Interviewer: The target is the Halobacterial output domain-containing protein from Natronorubrum: MSQLDSLEEGGTILLQSADEVEFDEQHERYRVSYDPSVDDTSLAVVTAIGVASRTDPTRLPPLYDAVDPTALDSIFSEAQNSCQVSFRYTDFDVTVSDIGVVTCTPVTAE

The starting nanobody, numbered sequentially along its chain: QVQLVETGGGLVQPGGSLRLSCTASGFPFGYSIMTWYRQAPGKQRELVAVISPNGNRTNYTDSVRGRFTISRDNTKNMVYLQMNSLKPEDTAVYYCNVLTSNSWGQGTQVTVSS

Computed backbone of the complex, before any changes:
């Protein structure tokens, strides 16, 4: 089964370097680990949010309204520095780290 | 407003090749993840290929990996799908799209039959 064929099963994995988006019950957030030298960070973000929200990626709001995807990809394409970027996309707070991890924390009104 | 126009479909024999083109407008194309989907009669639309905004990263569904190649030309706002070694099961209407948009073009029909 290809990563692209999982759409009917609650989400599509668009990444070559990752098999799943996981839910971290301890921190109540979704997480994907990927290889930035293989997959662009913007694709990892869209993948993580699509799985977390159970939404076909083509039905998500445009990523470029939340963050500059080419700048995001450029920042993390090089293996260096302890850089972390956070932004709001859809109903999630998204954090990208330089170690190739995207986390998506649901925004709640509690 | 997002506009997507697919061309290049047609009738081809098994083992043949086609190259699909997609002209895109109404959004910042160079910042966008672009895709090809296909929908066969009586089936759900399935994602076929995806390409990163700068074109350096791609991924494919297993059934087309090694046979199809997605590419883009950001100077012309175009996306392409090179389809080689076509099989009857590739018969479908093919759609390009921007990954994070609900806008769809009319698609282009690909029919693989002897």
């Amino acid at each position: 089964m290809s990563q692209l064929d999982s759409l009917e099963e609650g989400g599509t994995i668009l990444l070559q370097s990752a098999d799943e988006v996981e839910f971290d019950e301890q921190h109540e957030r979704y997480r994907v680990s990927y290889d930035p030298s293989v997959d662009d960070t913007s694709l990892a973000v869209v993948t993580a949010i699509g799985v977390a929200s159970r939404t076909d990626p083509t039905r998500l709001p445009p990523l470029y309204d939340a963050v500059d995807p080419t700048a995001l990809d450029s920042i993390f394409s090089e293996a260096q520095n302890s850089c972390q970027v956070s932004f709001r996309y859809t109903d999630f707070d998204v954090t990208v780290s330089d170690i190739g991890v995207v986390t998506c924390t649901p925004v709640t009104a509690e | 407003q997002v506009q997507l126009v697919e061309t290049g479909g047609g009738l081809v024999q098994p083992g043949g090749s086609l190259r699909l083109s997609c002209t895109a407008s109404g959004f910042p194309f160079g910042y966008s993840i672009m895709t090809w989907y296909r929908q066969a009669p009586g089936k759900q639309r399935e994602l076929v290929a995806v390409i990163s905004p700068n074109g350096n990263r791609t991924n494919y569904t297993d059934s087309v990996r090694g046979r199809f190649t997605i590419s883009r030309d950001n100077t012309k706002n175009m996306v392409y799908l090179q389809m080689n070694s076509l099989k009857p099961e590739d018969t479908a209407v093919y759609y390009c799209n921007v990954l994070t948009s609900n806008s769809w073009g009319q698609g282009t029909q690909v029919t693989v039959s002897s």

Designer: All structures and binding outcomes here are computed predictions, not measurements.

Interviewer: Take L99Q. In CDR3, the binder's L99 rests against target L14, V46 and P57, with a backbone hydrogen bond to target T58.

Designer: Predicted binding is about unchanged, so the starting design remains the incumbent. Glutamine keeps only V46 of those partners, but hydrogen-bonds to target Y89 and the backbone of P61 and L63. These bonds may offset the lost hydrophobic contact.

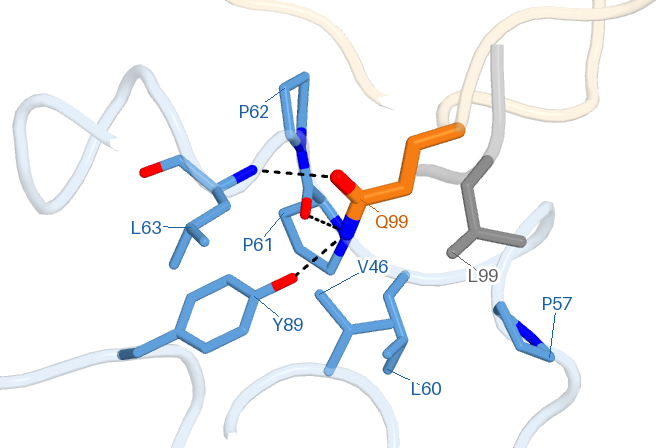
L99Q beside target V46, P57 and Y89, with the old side chain gray, the new one orange and target residues blue. Here and below, any dashes link polar atoms that lie close in one sampled model; the text follows the consensus of the predictions, so the two can differ.

Interviewer: What about S52G in CDR2? The serine touches target D40 and hydrogen-bonds to it.

Designer: This is a far better predicted binder and becomes the incumbent. Glycine hardly reaches D40, while binder R57 shifts a backbone-directed hydrogen bond from target V38 to P36. Extra room or backbone freedom may help the loop settle.

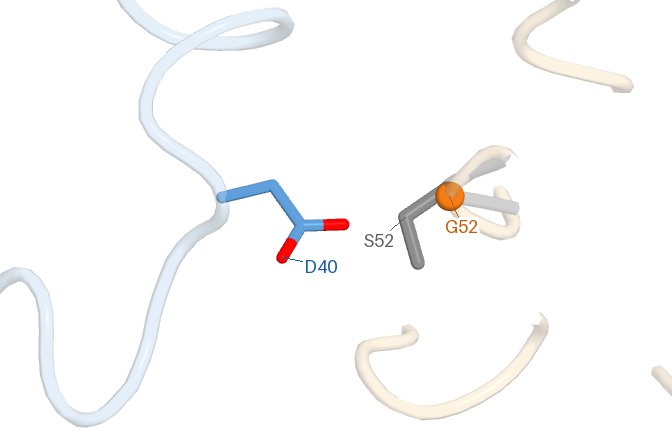
S52G beside target D40.

Interviewer: And S101G? This CDR3 serine makes a backbone hydrogen bond with target T58.

Designer: It gives a better predicted binder, which we carry forward. The backbone bond moves to target L60, and binder T100 bonds to the backbone of target L63. Glycine may allow a more comfortable loop shape.

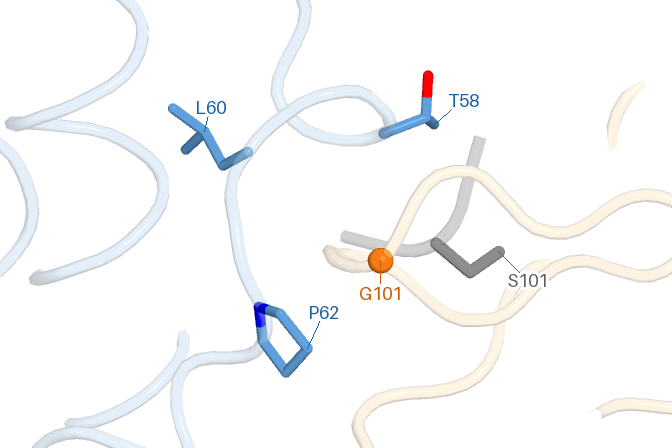
S101G near target T58, L60 and P62.

Interviewer: Next door is N102Q. The asparagine lies against target R59 and shares a backbone bond with target T58.

Designer: The mutant is a poorer predicted binder. Glutamine keeps those contacts and adds hydrogen bonds to the target backbone at R59 and L60, but binder T100 loses its bond to L63. The longer side chain may nudge CDR3 out of place.

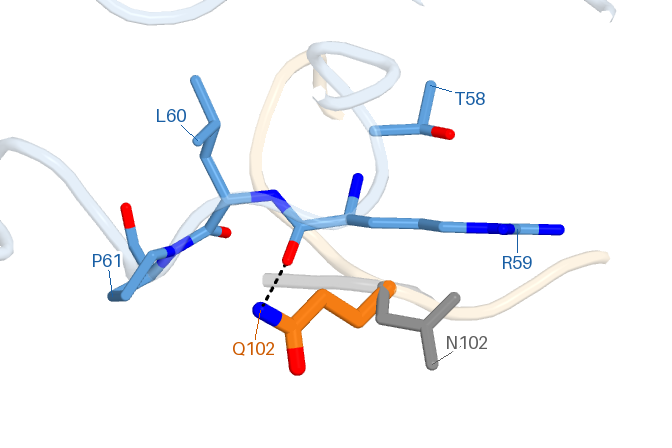
N102Q near target T58, R59 and L60.

Interviewer: How does R57Y fare? This CDR2 arginine forms a salt bridge with target D40, touches S37 and V38, and bonds to the backbone of P36 and D39.

Designer: It is a far poorer predicted binder. Tyrosine lies along target V38, D39, D40 and L43, and hydrogen-bonds to D39 and the L14 backbone. A neutral ring cannot keep the salt bridge, which probably matters on this acidic loop.

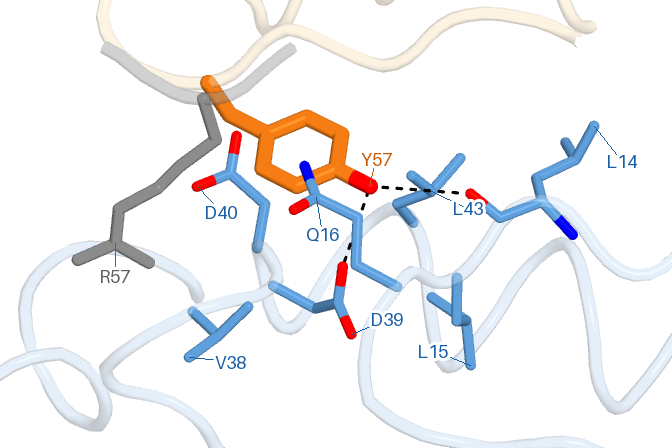
R57Y near target L14, V38, D39 and D40.

Interviewer: Consider L99T, again replacing the leucine that meets target L14, V46 and P57.

Designer: A far poorer predicted binder results. Threonine gives up all that side-chain contact and makes just a backbone bond to target T58, while binder T100 loses its hold on L60 and L63. Unlike glutamine, it seems too short to fill the site.

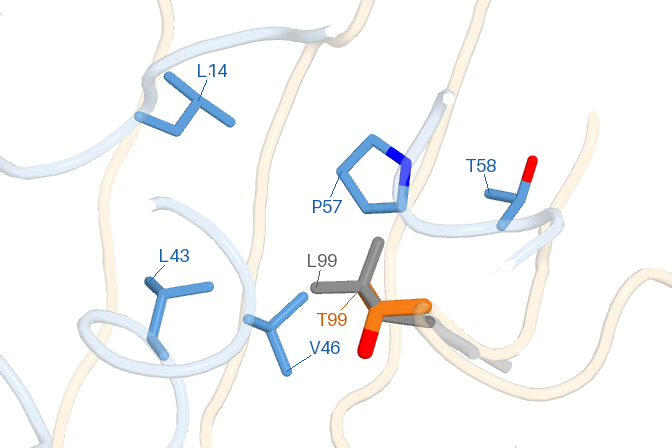
L99T near target L14, V46, P57 and T58.

Interviewer: And L99R, at that same hydrophobic patch?

Designer: That too is a far poorer predicted binder, with no reliable bound arrangement to inspect. Since neutral glutamine is tolerated, the trouble may be burying arginine's charge and greater bulk.

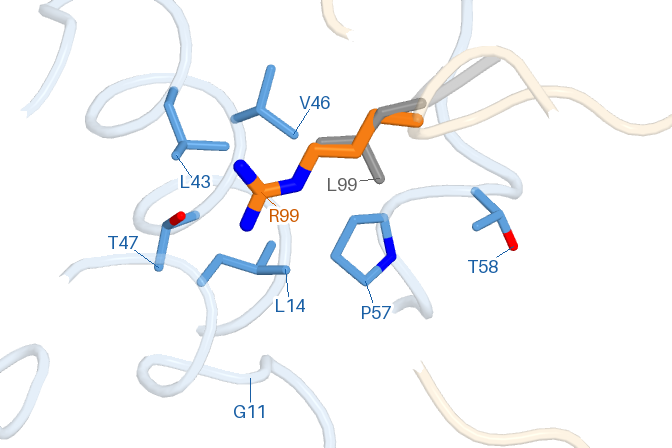
L99R laid onto the incumbent's pose, near target L14, V46 and P57.

Interviewer: Now P28S/T100N/G101L. P28, in CDR1, touches target Y64. T100 meets target V46, L60 and P62 and bonds to the L63 backbone, while G101 bonds to the L60 backbone.

Designer: Together they make a far poorer predicted binder. S28 still touches Y64, but N100 turns toward target P57, P61 and P62, and L101 touches P62 and bonds to the target's T58 backbone. Binder I33 and W104 also lose contacts. CDR3 appears rearranged, though no single substitution can be blamed.

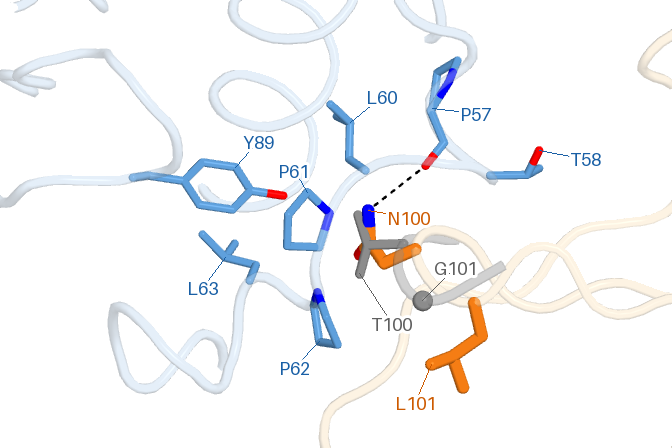
T100N and G101L near target P57, T58, P61 and P62.

Interviewer: What of P53N/N97T/T100S? P53, in CDR2, only skims target D40, S42, T70 and D73. N97, in CDR3, touches target T58, and T100 has the contacts just described.

Designer: This one is a poorer predicted binder. N53 remains peripheral, and T97 nearly lets go of target T58. S100 keeps L60 and bonds to the P57 backbone, but loses V46, P62 and L63. The smaller CDR3 side chains may fill the interface less well, although the effects cannot be separated.

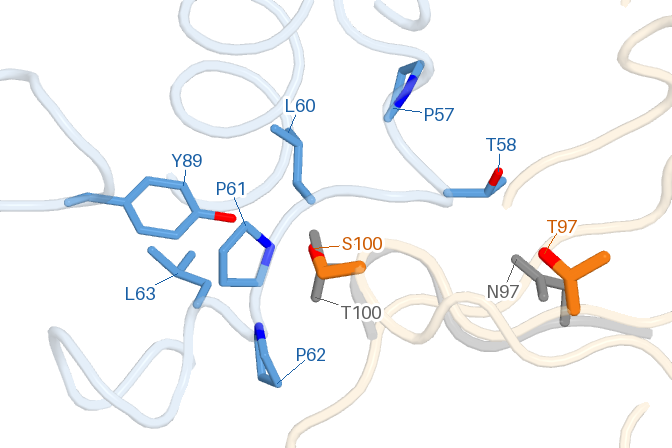
T100S and N97T near target P57, T58, L60 and P62.

Interviewer: G52S restores serine where the glycine only brushes target D40. What happens?

Designer: We get a far poorer predicted binder. Serine scarcely touches D40 this time, while binder Y31 loses target Y64 and T70, and binder R57 loses S37. That supports the idea that glycine helps the surrounding residues sit well.

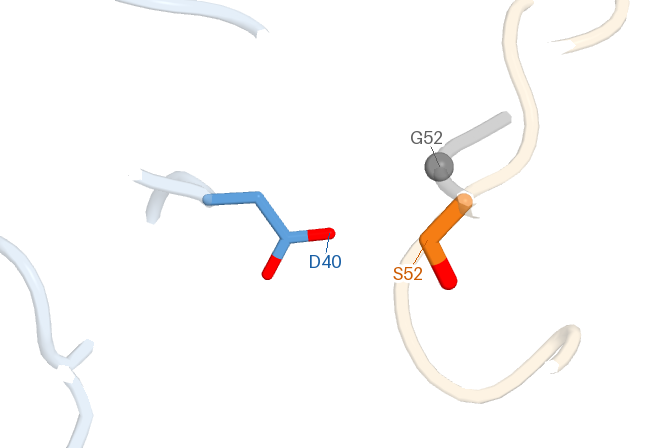
G52S beside target D40.

Interviewer: Then I33L/R57S/N59Y. I33, in CDR1, meets target S42 and L43, and R57 holds the acidic loop. N59, in CDR2, touches target Q16 and bonds to the L14 backbone.

Designer: The combination is a far poorer predicted binder. L33 keeps the same partners. S57 touches D39 and D40 and bonds to the D40 backbone, but has no salt bridge, and Y59 merely leans on L14. The missing charge fits the R57Y result, though the other substitutions may contribute.

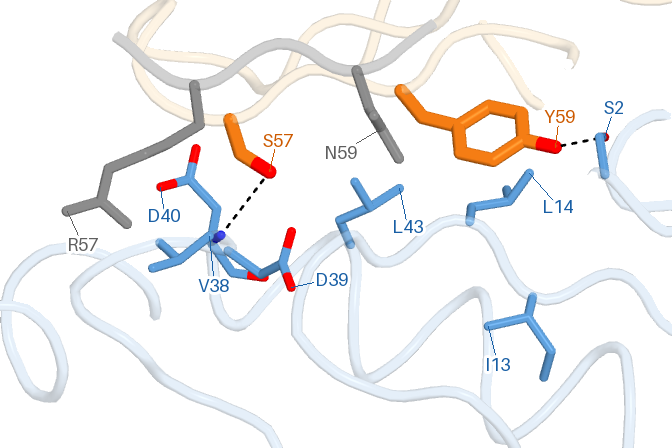
R57S and N59Y near target L14, D39 and D40.

Interviewer: How about P28D alone, replacing the proline against target Y64?

Designer: It comes out a far poorer predicted binder. Aspartate still touches Y64 and adds a hydrogen bond through its backbone, while binder T100 loses its L63 bond. The contacts hardly explain so large a drop. Lost rigidity, or negative charge near an acidic target, may be responsible.

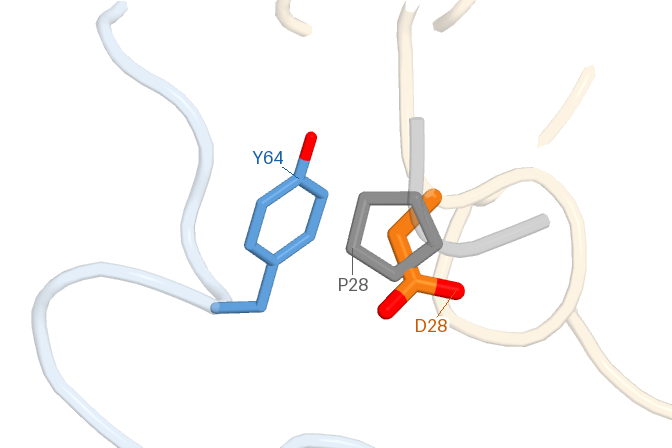
P28D beside target Y64.

Interviewer: Take G30S/P53L/N54S. G30, in CDR1, grazes target T70, P53 skims the surface around D40 and T70, and N54, in CDR2, has no consistent partner.

Designer: This is a better predicted binder, and the new incumbent. L53 settles against target P69 and T70, while S30 and S54 add no firm contact. Leucine covering that helical surface is a plausible cause, but is never tested alone. The gain comes despite lost contacts at binder L47, T100 and N102, so T100's bond to L63 appears dispensable.

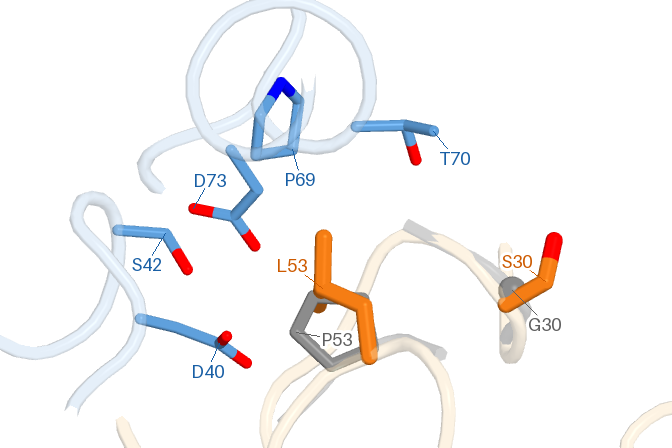
P53L and G30S near target P69, T70 and D73.

Interviewer: What about T58S/L99G/G101Y? The binder's T58, in CDR2, bonds through its backbone to target Q16. L99 fills its hydrophobic patch, and G101 now only brushes target P57 and T58.

Designer: The result is a far poorer predicted binder, with no dependable placement on the target. Emptying position 99 and crowding 101 could both hurt, but their shares, and that of T58S, are unknown.

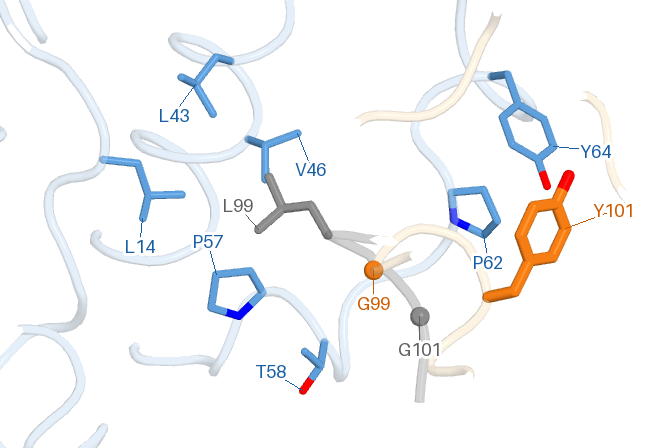
L99G and G101Y laid onto the incumbent's pose, near target L14, V46, P57 and T58.

Interviewer: And Y31G? This CDR1 tyrosine rests against target Y64 and P69.

Designer: Glycine makes a far poorer predicted binder. It barely reaches target P69 and T70, and binder V50 loses target L43. New contacts from binder R57, N59 and T100 do not compensate. The ring probably supplies valuable packing against the target's tyrosine and proline.

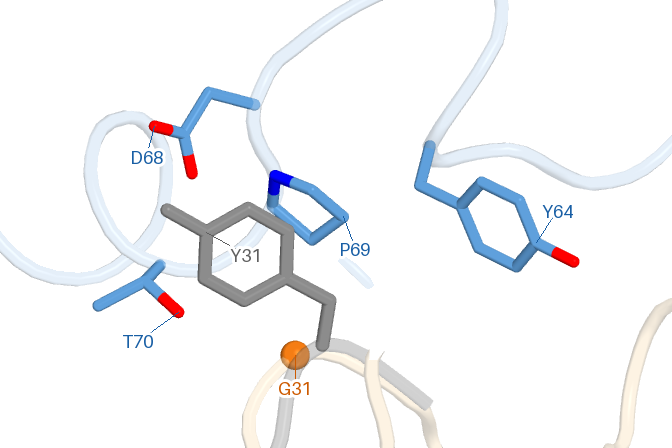
Y31G near target Y64, P69 and T70.

Interviewer: Consider S30G/G52S/G55R. S30 grazes target T70, G52 grazes D40, and G55, in CDR2, has no steady partner.

Designer: It is a far poorer predicted binder. G30 stays marginal, yet S52 hydrogen-bonds to D40, R55 forms a salt bridge with it, and binder N102 regains contacts. These gains don't explain the outcome. Losing glycine at 52 is a likely contributor, since that substitution is unfavorable alone.

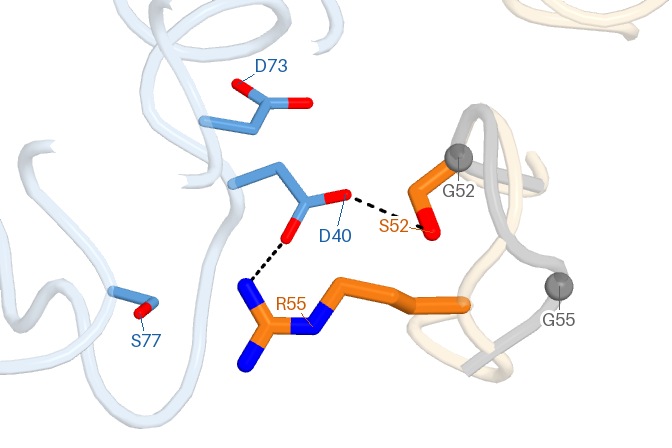
G52S and G55R near target D40 and D73.

Interviewer: And G101S, where glycine lightly touches target P57 and T58?

Designer: That yields a far poorer predicted binder. Serine restores the backbone bond to target T58, and contacts shift at binder L47, R57 and N59, with R57 losing target S37. As before, glycine is preferred, perhaps for the backbone shapes it permits.

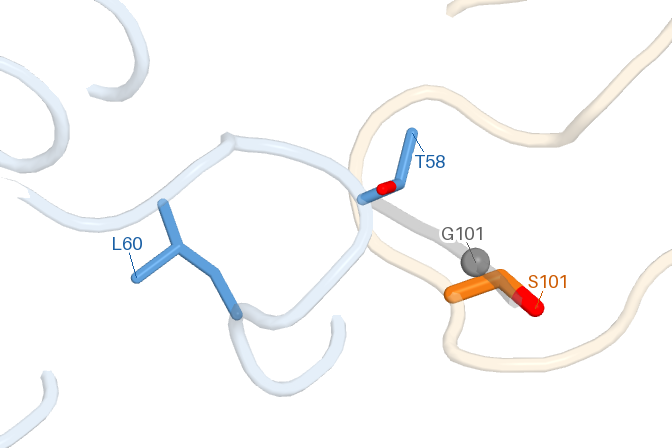
G101S near target T58 and L60.

Interviewer: Which design comes out on top?

Designer: The incumbent carrying G30S/S52G/P53L/N54S/S101G, a far better predicted binder than the start, with a confidently modelled interface: QVQLVETGGGLVQPGGSLRLSCTASGFPFSYSIMTWYRQAPGKQRELVAVIGLSGNRTNYTDSVRGRFTISRDNTKNMVYLQMNSLKPEDTAVYYCNVLTGNSWGQGTQVTVSS

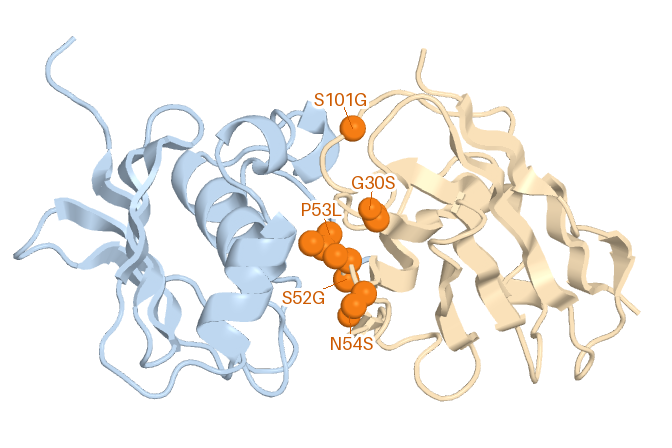
The final complex, with the target pale blue, the binder pale orange and side chains that differ from the start as orange spheres.

Interviewer: So what does this target want from a binder?

Designer: The predictions favor arginine at binder 57, paired with target D40, and a long, uncharged side chain at 99. Leucine there covers target L14, V46 and P57, and glutamine does about as well. They favor tyrosine at 31 against target Y64 and P69, proline over aspartate at 28, asparagine over glutamine at 102, and glycine at 52 and 101.

Less certain, because they change only in combinations, are leucine at 53 against target P69 and T70, threonine at 100 against V46 and L60, isoleucine at 33 against S42 and L43, and asparagine at 59 beside L14 and Q16. Binder V50 on target L43, and framework Y37 and W104 on target T58, also support the modelled interface but are never varied.

The predictions argue against a short or positively charged residue at 99, removing the charge at 57 or the ring at 31, and restoring serine at 52 or 101. Extra hydrogen bonds or salt bridges are not enough by themselves, since several mutants gain them and are still poorer predicted binders.